# A nanobody against a helical face of shikimate kinase

A phenylalanine projects from a helix of *Tersicoccus* shikimate kinase, and three side chains of the starting nanobody gather around its ring. The structures and binding effects described here, however believable, are computed rather than measured.

Target: MRRHPPAPPAALLKPVVIIGPMAAGKSFLGMWMADLFGYTFIDADQVIVSRHGSIQEIFIEQGEERFRELERQTICDLLGEHRLPPHDVHANAAGADSGALILSVGGGAPMNPAVAHALAQTVVVYLQTDLDTVLPRISGSFTRPMLRPDPRRRWSELYEQRRPTFERLADITLDVPGRPIHDIAIELNNRLLHWEENA

Starting nanobody: QVQLQESGGGLVQAGGSLRLSCAASGSTSGLFAMGWYRQAPGKQRELVAHSLNDGYIYYADSVKGRFTISRDNAKNTVYLQMNSLKPEDTAVYYCNAKAMGRNYRVESYWGQGTQVTVSS

Modelled complex:
Amino acid sequence: MRRHPPAPPAALLKPVVIIGPMAAGKSFLGMWMADLFGYTFIDADQVIVSRHGSIQEIFIEQGEERFRELERQTICDLLGEHRLPPHDVHANAAGADSGALILSVGGGAPMNPAVAHALAQTVVVYLQTDLDTVLPRISGSFTRPMLRPDPRRRWSELYEQRRPTFERLADITLDVPGRPIHDIAIELNNRLLHWEENA
Amino acid sequence: QVQLQESGGGLVQAGGSLRLSCAASGSTSGLFAMGWYRQAPGKQRELVAHSLNDGYIYYADSVKGRFTISRDNAKNTVYLQMNSLKPEDTAVYYCNAKAMGRNYRVESYWGQGTQVTVSS
Repeated sequence: MRRHPPAPPAALLKPVVIIGPMAAGKSFLGMWMADLFGYTFIDADQVIVSRHGSIQEIFIEQGEERFRELERQTICDLLGEHRLPPHDVHANAAGADSGALILSVGGGAPMNPAVAHALAQTVVVYLQTDLDTVLPRISGSFTRPMLRPDPRRRWSELYEQRRPTFERLADITLDVPGRPIHDIAIELNNRLLHWEENA
Repeated sequence: QVQLQESGGGLVQAGGSLRLSCAASGSTSGLFAMGWYRQAPGKQRELVAHSLNDGYIYYADSVKGRFTISRDNAKNTVYLQMNSLKPEDTAVYYCNAKAMGRNYRVESYWGQGTQVTVSS
């Protein structure tokens, strides 16, 4: 593969964190960024799942307060209050040190003050969307506990409550409605490559 | 390592249907997402549909209402039912799977692709 982009700017050396409402496509964007441009992608919800089991079961068996503590702990650990999982420092030839970190977090995570404080030291990317865009994604046979019993109404209520926080924290805002994920990923990569010039 | 095997492609007339299958084998315990991308000649690869373990499903706008993704998690298999096919759906369709790898990094695995050709 030919090298095309220059060395990453300072913003690409900081974690990039994707925030936004449930079903906005945060994890899909992160996966796409990794596939197209070589970013390292971590999904904080999947780290919680790998360590503690399904989020739905945690809500049912241990309650939301417990989930929010696991969520806070996981995100803060991944962002550098603990060492990120060690990379083999002797695996230079395999490209193991490539790509800035992109982390996706759950829609409620930025509402926790400790998480919000940690995000202030990252590049925060807010995926802005609307109910019409997400409705097919949340109406299936499987829904998140936070959306019960009426996913349409509950999603909208949560988003209206959370939108001011997302907007306040965002360094980069991306509009999702009507756009293929490929176009969104290209825009994000371009803005990250020029992050230092825009700061 | 995860290996992906697609099947079900072929030639079909416009308005017809095809069903793609993709079976994952190897170290499949960490899979949390499976889906389909496609690439037409001279175009960039595009996401068609993706299904996460928690049940969330994403479709590209160009296929909504015509394509349906489903998963059989016990068999680590994803399906794409493609109805009302159009010539612009002609592409190589690639199965994609996402798994958490070492150090919590999400890794992608790709199939070899299956050709879908829709004749007018």

Numbering is sequential along each chain and follows no antibody scheme. The binder's CDR2 covers that phenylalanine, target F28, while CDR1 meets target M31 and Q46. CDR3 runs from target D35 along the strand at F41 to the helix carrying V47 and R51. Each design adds substitutions to the baseline, the best binder so far.

## The strand edge and CDR1

K98Q/N103W/R105T may, by prediction, render the binder less potent than the baseline. In CDR3, neutral Q98 still touches target M31 but gives up lysine's salt bridge to D35. W103 reaches target P86, while the short T105 only grazes T40, against which arginine rests. The binder shifts, losing the backbone hydrogen bond from its V106 to target F41 and the bond from its S108 to D35. No single substitution can be blamed.

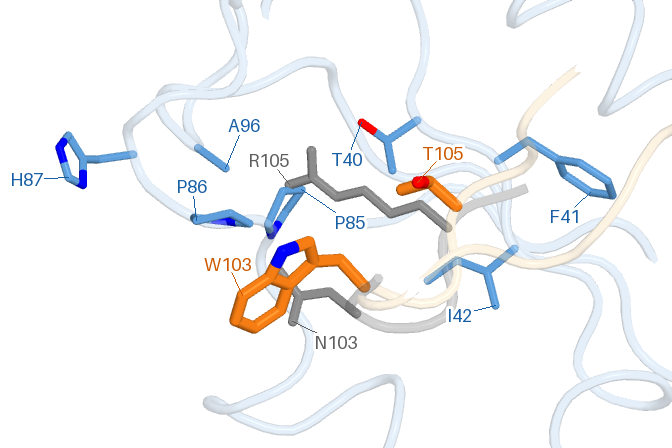
R105T and N103W near target T40, F41, I42 and P86, with old side chains gray, new ones orange and target residues blue. The close-ups each come from a single predicted structure, whose polar contacts are dashed; the text counts only contacts that most of the models share.

For the F32Q variant, predicted affinity improves greatly. In CDR1, phenylalanine lies against target M31 and Q46, whereas glutamine keeps only Q46. New contacts appear nearby: binder A33 with M31, L47 with F28 and L52 with S27. A slimmer, flexible side chain may let these neighbors settle closer. This design becomes the baseline.

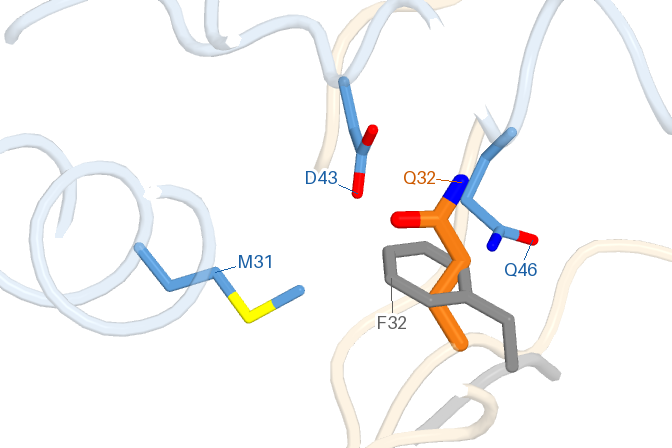
F32Q beside target M31, D43 and Q46.

## CDR2 and the tip of CDR3

L52K/Y58G/Y104L on the binder sends predicted binding far below the baseline. K52 exchanges leucine's packing on target S27, F28 and M31 for a hydrogen bond to S27. Glycine removes the ring that covers target F28 and I181, and L104 retains only V47, losing I42 and R51. Stripping so much cover from both ends of the site probably explains the drop.

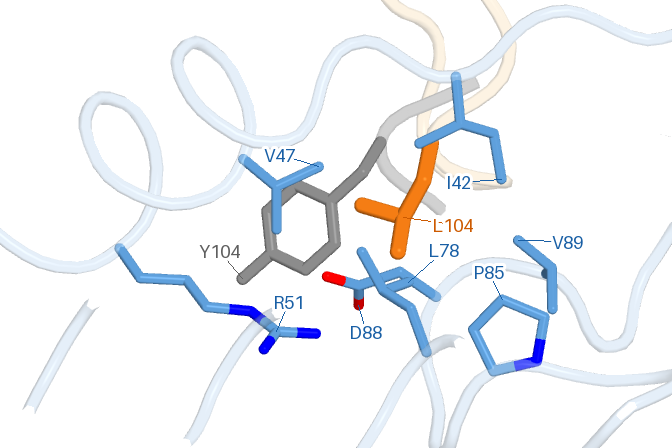
Y104L among target I42, V47, R51 and L78.

Y104I alone is predicted to be affinity-reducing. Isoleucine still meets the hydrophobic target residues I42 and V47, but neither lies against R51 nor hydrogen-bonds to it. The pocket seems to suit tyrosine's combination of a broad ring and a polar tip.

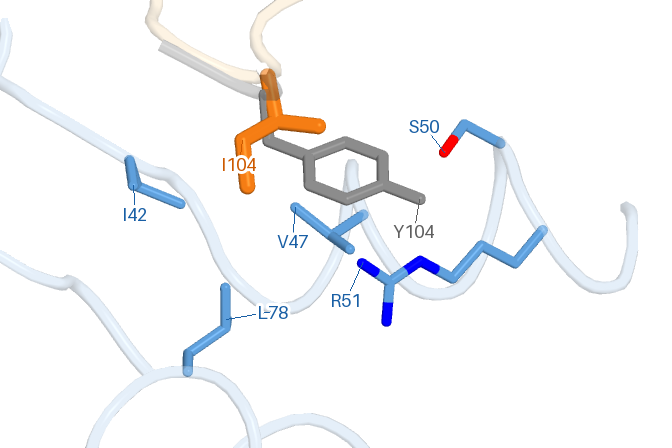
Y104I near target I42, V47 and R51.

The I57T variant is expected to bind much like the baseline. This CDR2 isoleucine has no lasting contact, and threonine merely brushes target R137. A hydrogen bond from binder Y37 to target D35 disappears at no evident cost. I57 stays.

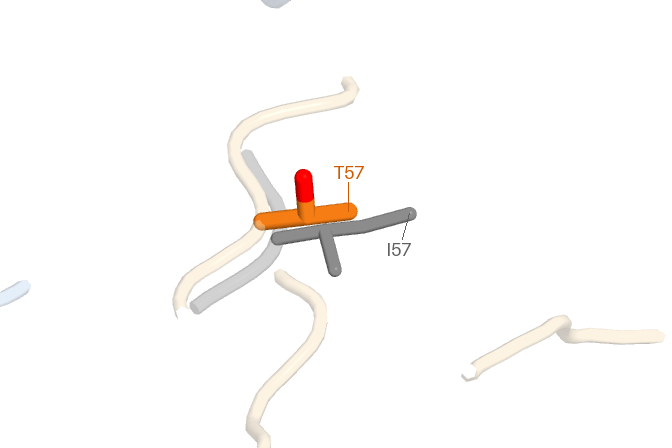
I57T, with no target residue close enough to draw.

## Around target M31 and Q46

If Q32F/A33L/L52F goes ahead, the baseline is predicted to remain by far the better binder. The variant yields no reliable model of the complex, so its contacts are unknown. The original residues sit against target Q46, M31, S27 and F28, and enlarging all three at once may overcrowd that surface.

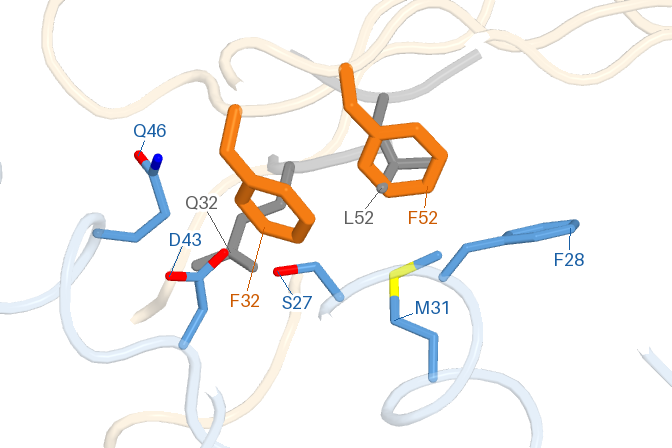
L52F and Q32F near target S27, F28, M31 and Q46.

K98V may render the binder far less potent than the baseline, according to the prediction. Valine keeps contact with target M31 but cannot form lysine's salt bridge to D35. The binder moves, and its Y37 and S108 also lose their hydrogen bonds to D35. A short, nonpolar side chain here apparently leaves that carboxylate without partners.

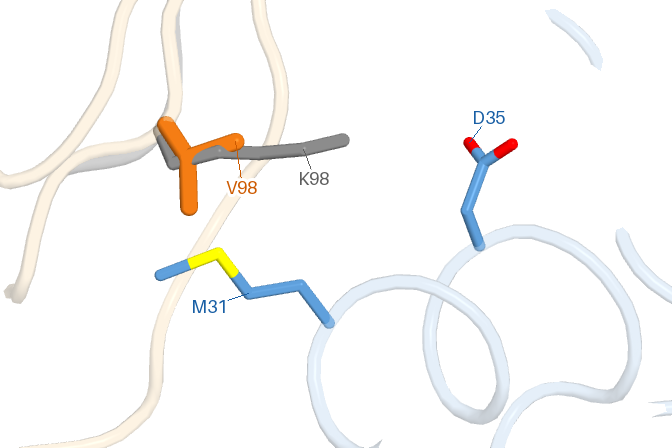
K98V beside target M31 and D35.

For the M100I variant, computed affinity declines. Methionine extends from CDR3 onto target Q46 and V47, whereas isoleucine hardly reaches Q46. Binder A33 also leaves target M31, and Y104 leaves I42. Length and flexibility seem to matter here more than hydrophobicity alone.

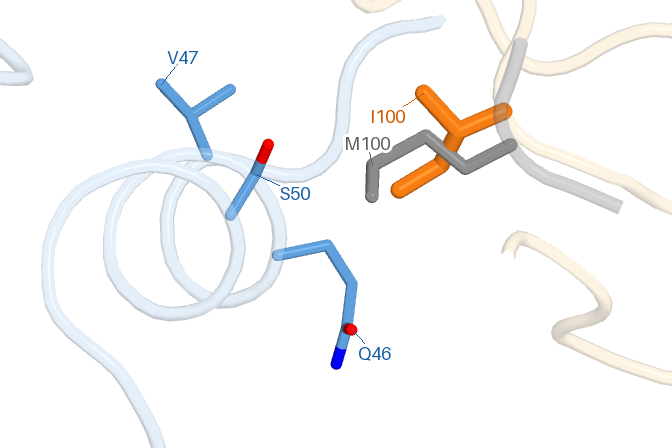
M100I near target Q46, V47 and S50.

## The cover over target F28

Y56I/Y58I/V106M on the binder pushes modelled binding well below the baseline. I56 contacts target A23 and R137, but loses G25, F28 and the hydrogen bond to R137. I58 keeps target F28 but loses I181. M106 preserves valine's contacts, including the backbone bond to target F41. The binder shifts, and the missing CDR2 rings are the likelier cause, though they are not tested separately.

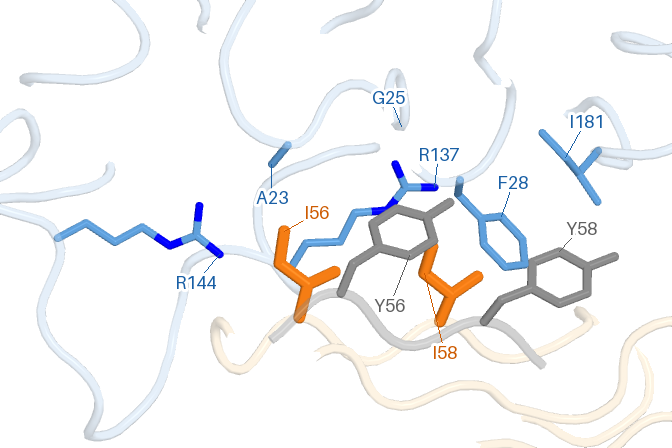
Y56I and Y58I among target A23, G25, F28, R137 and I181.

G30N/Q32F/L52E is classed by prediction as affinity-enhancing. N30 lightly touches target V49 and S50, and the restored F32 again spans M31 and Q46. E52 trades leucine's packing for a hydrogen bond to the backbone of target F28, near the start of a helix, where an acidic side chain is often welcome. Binder Y58 gains a bond to the backbone of target I181 and Y104 reaches L78, although Y37 and S108 release D35.

Since glutamine is favored at position 32 while L52 is present, the value of F32 probably depends on its neighbors. Credit cannot be divided, and all three substitutions enter the baseline.

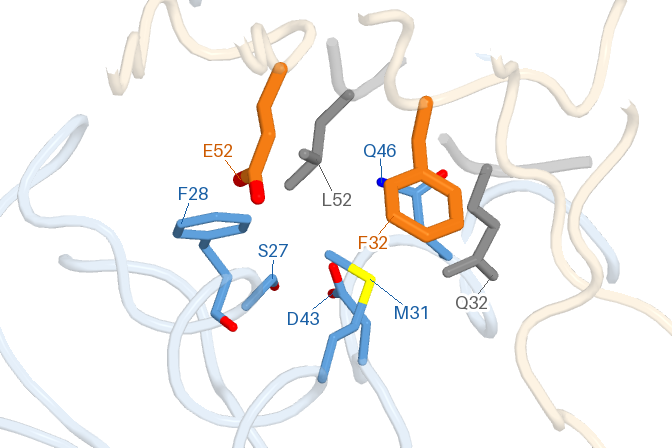
L52E and Q32F near target S27, F28, M31 and Q46.

The Y56W variant is predicted to be a much weaker binder than the baseline. Tyrosine fits among target A23, A24, G25, F28 and R137, but tryptophan retains only A23 and R137. The binder is displaced and its Y58 loses target I181, despite gains at W32 and D35 of the target. The larger ring appears not to fit this recess.

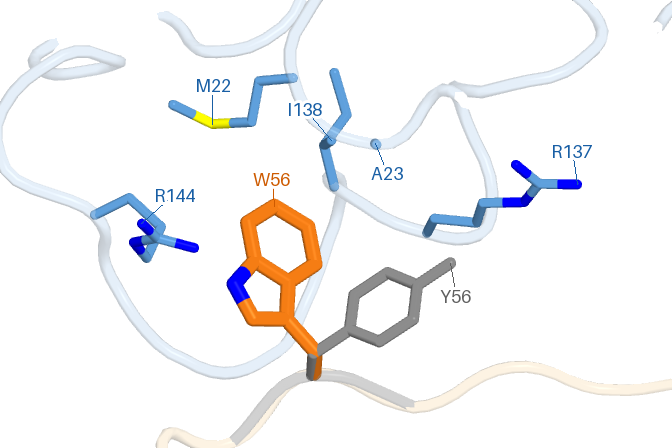
Y56W near target A23, R137 and R144, with the old binder laid onto the new pose.

## Target D35 and the CDR2 rim

If K98Y goes ahead, the baseline is expected to be outperformed. In this baseline, K98 touches target M31 but no longer forms its salt bridge. Tyrosine keeps M31, lies against D35 and hydrogen-bonds to it. Binder S108 regains its own bond to D35, while Y37 meets target W32 and Y58 meets R137. A well-placed hydroxyl evidently can serve this aspartate without a positive charge. Y98 is carried forward.

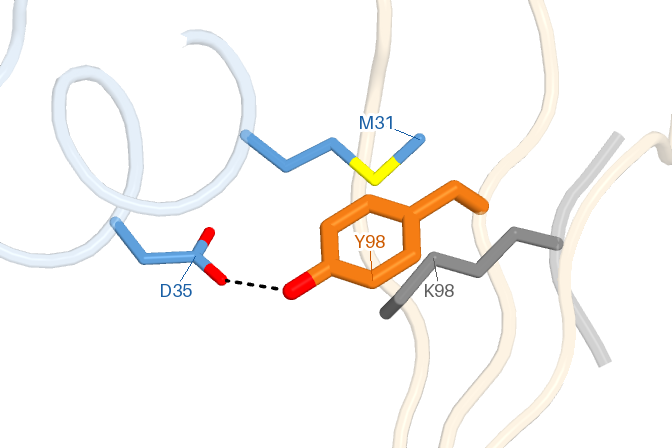
K98Y beside target M31 and D35.

G55K may leave the binder about as potent as the baseline, by prediction. Glycine skims target R137, S141 and F142, whereas lysine forms a salt bridge with D45. However, binder D54 loses its salt bridge to target R144, and Y56 moves from G25 and F28 toward I138 and R144. Gains and losses seem to cancel, and G55 stays.

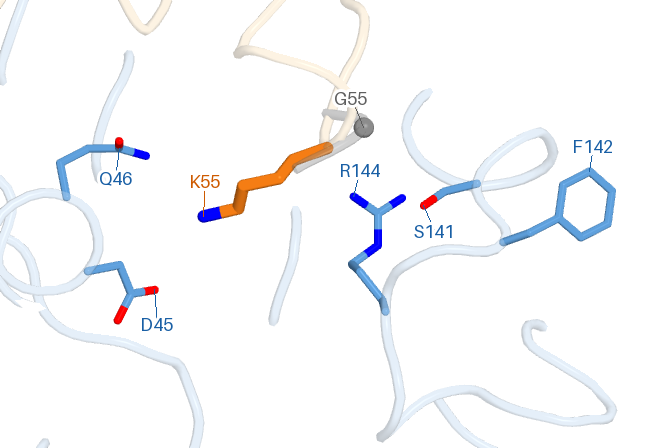
G55K near target D45, S141, F142 and R144.

For the N53W variant, predicted affinity holds steady. Neither side chain at this CDR2 position makes a persistent contact, so the added ring has nothing to bury itself against. It is not kept.

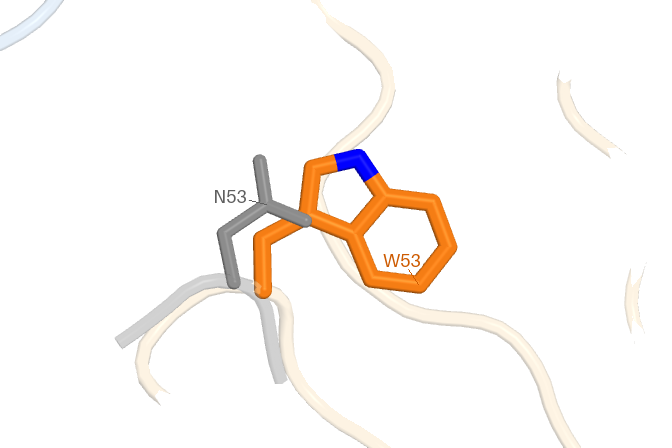
N53W, with no target residue within drawing range.

## Along CDR3 and the flanking loops

I57T/V106A/S108D on the binder lowers predicted binding sharply against the baseline. T57 keeps a backbone hydrogen bond to target R137. A106 scarcely touches target F41, losing both valine's packing and the backbone pairing. D108 gives up serine's bond to target D35 and may be repelled by its like charge. Because I57T is neutral on an earlier baseline, suspicion falls on the CDR3 pair.

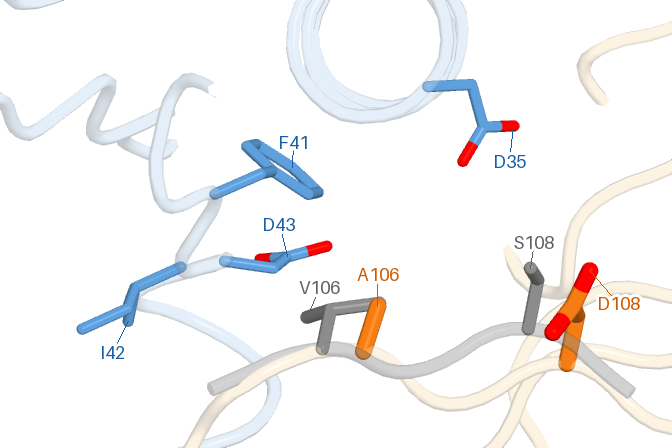
V106A and S108D near target D35, F41 and I42.

H50W/M100H/R105V is predicted to be strongly affinity-reducing. No trustworthy complex emerges. In the baseline, binder H50 lies on target F28 and M31, M100 on Q46 and V47, and R105 on T40. Crowding by tryptophan and lost reach in CDR3 are plausible causes, but there are no new contacts from which to judge.

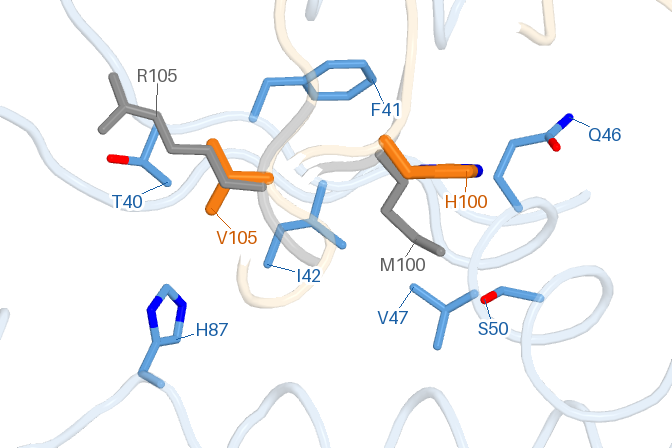
R105V and M100H near target T40, F41, Q46 and V47.

The F32L/D54N/Y98N variant is computed to be essentially no different from the baseline in binding. L32 keeps target Q46 but loses M31, N54 drops the salt bridge to R144, and N98 keeps M31 but loses D35. Meanwhile binder G55 forms backbone hydrogen bonds with target S139, and I57 rests against it. These gains may offset the losses, suggesting that neither lost polar contact is indispensable. The baseline stands.

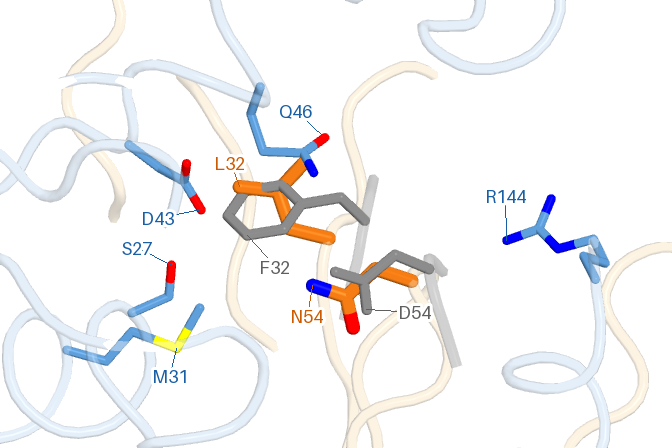
D54N and F32L near target M31, Q46 and R144.

## The interface as a whole

The best design carries G30N/L52E/K98Y relative to the start. It has a confidently modelled interface and is predicted to bind far better than the starting nanobody, although N30 and E52 show no steady contacts in its final model.

Final nanobody: QVQLQESGGGLVQAGGSLRLSCAASGSTSNLFAMGWYRQAPGKQRELVAHSENDGYIYYADSVKGRFTISRDNAKNTVYLQMNSLKPEDTAVYYCNAYAMGRNYRVESYWGQGTQVTVSS

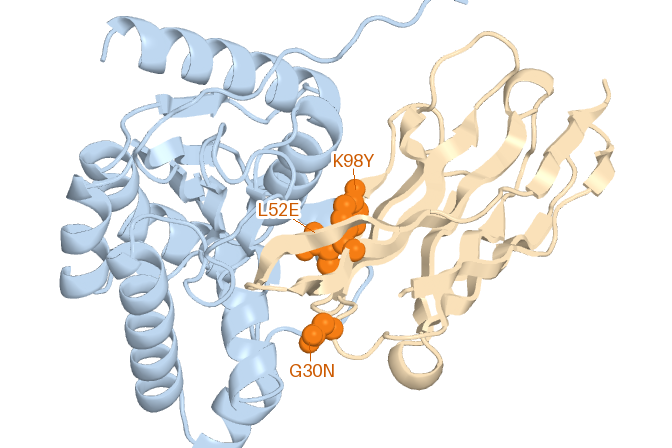
The final complex, with the target pale blue, the binder pale orange and side chains that differ from the start as orange spheres.

The predictions favor aromatic cover over target F28, supplied by binder H50, Y56 and Y58, with the tyrosines extending to R137 and I181. At target D35, they favor hydrogen-bond donors that reach the carboxylate, here Y98 and S108. The rest of CDR3 does best with a long, flexible M100 over target Q46 and V47, a tyrosine at 104 joining I42 and V47 to R51, and V106 paired with the F41 strand. Positions 32 and 52 are best chosen together, while 53, 55 and 57 tolerate the changes tried without gain.

The predictions disfavor tryptophan at 56, valine at 98 and isoleucine at 100 or 104. Less certainly, because the evidence comes from combined substitutions, they also discourage removing the CDR2 rings, placing an acid beside target D35, and adding bulk at several positions around target F28 and M31.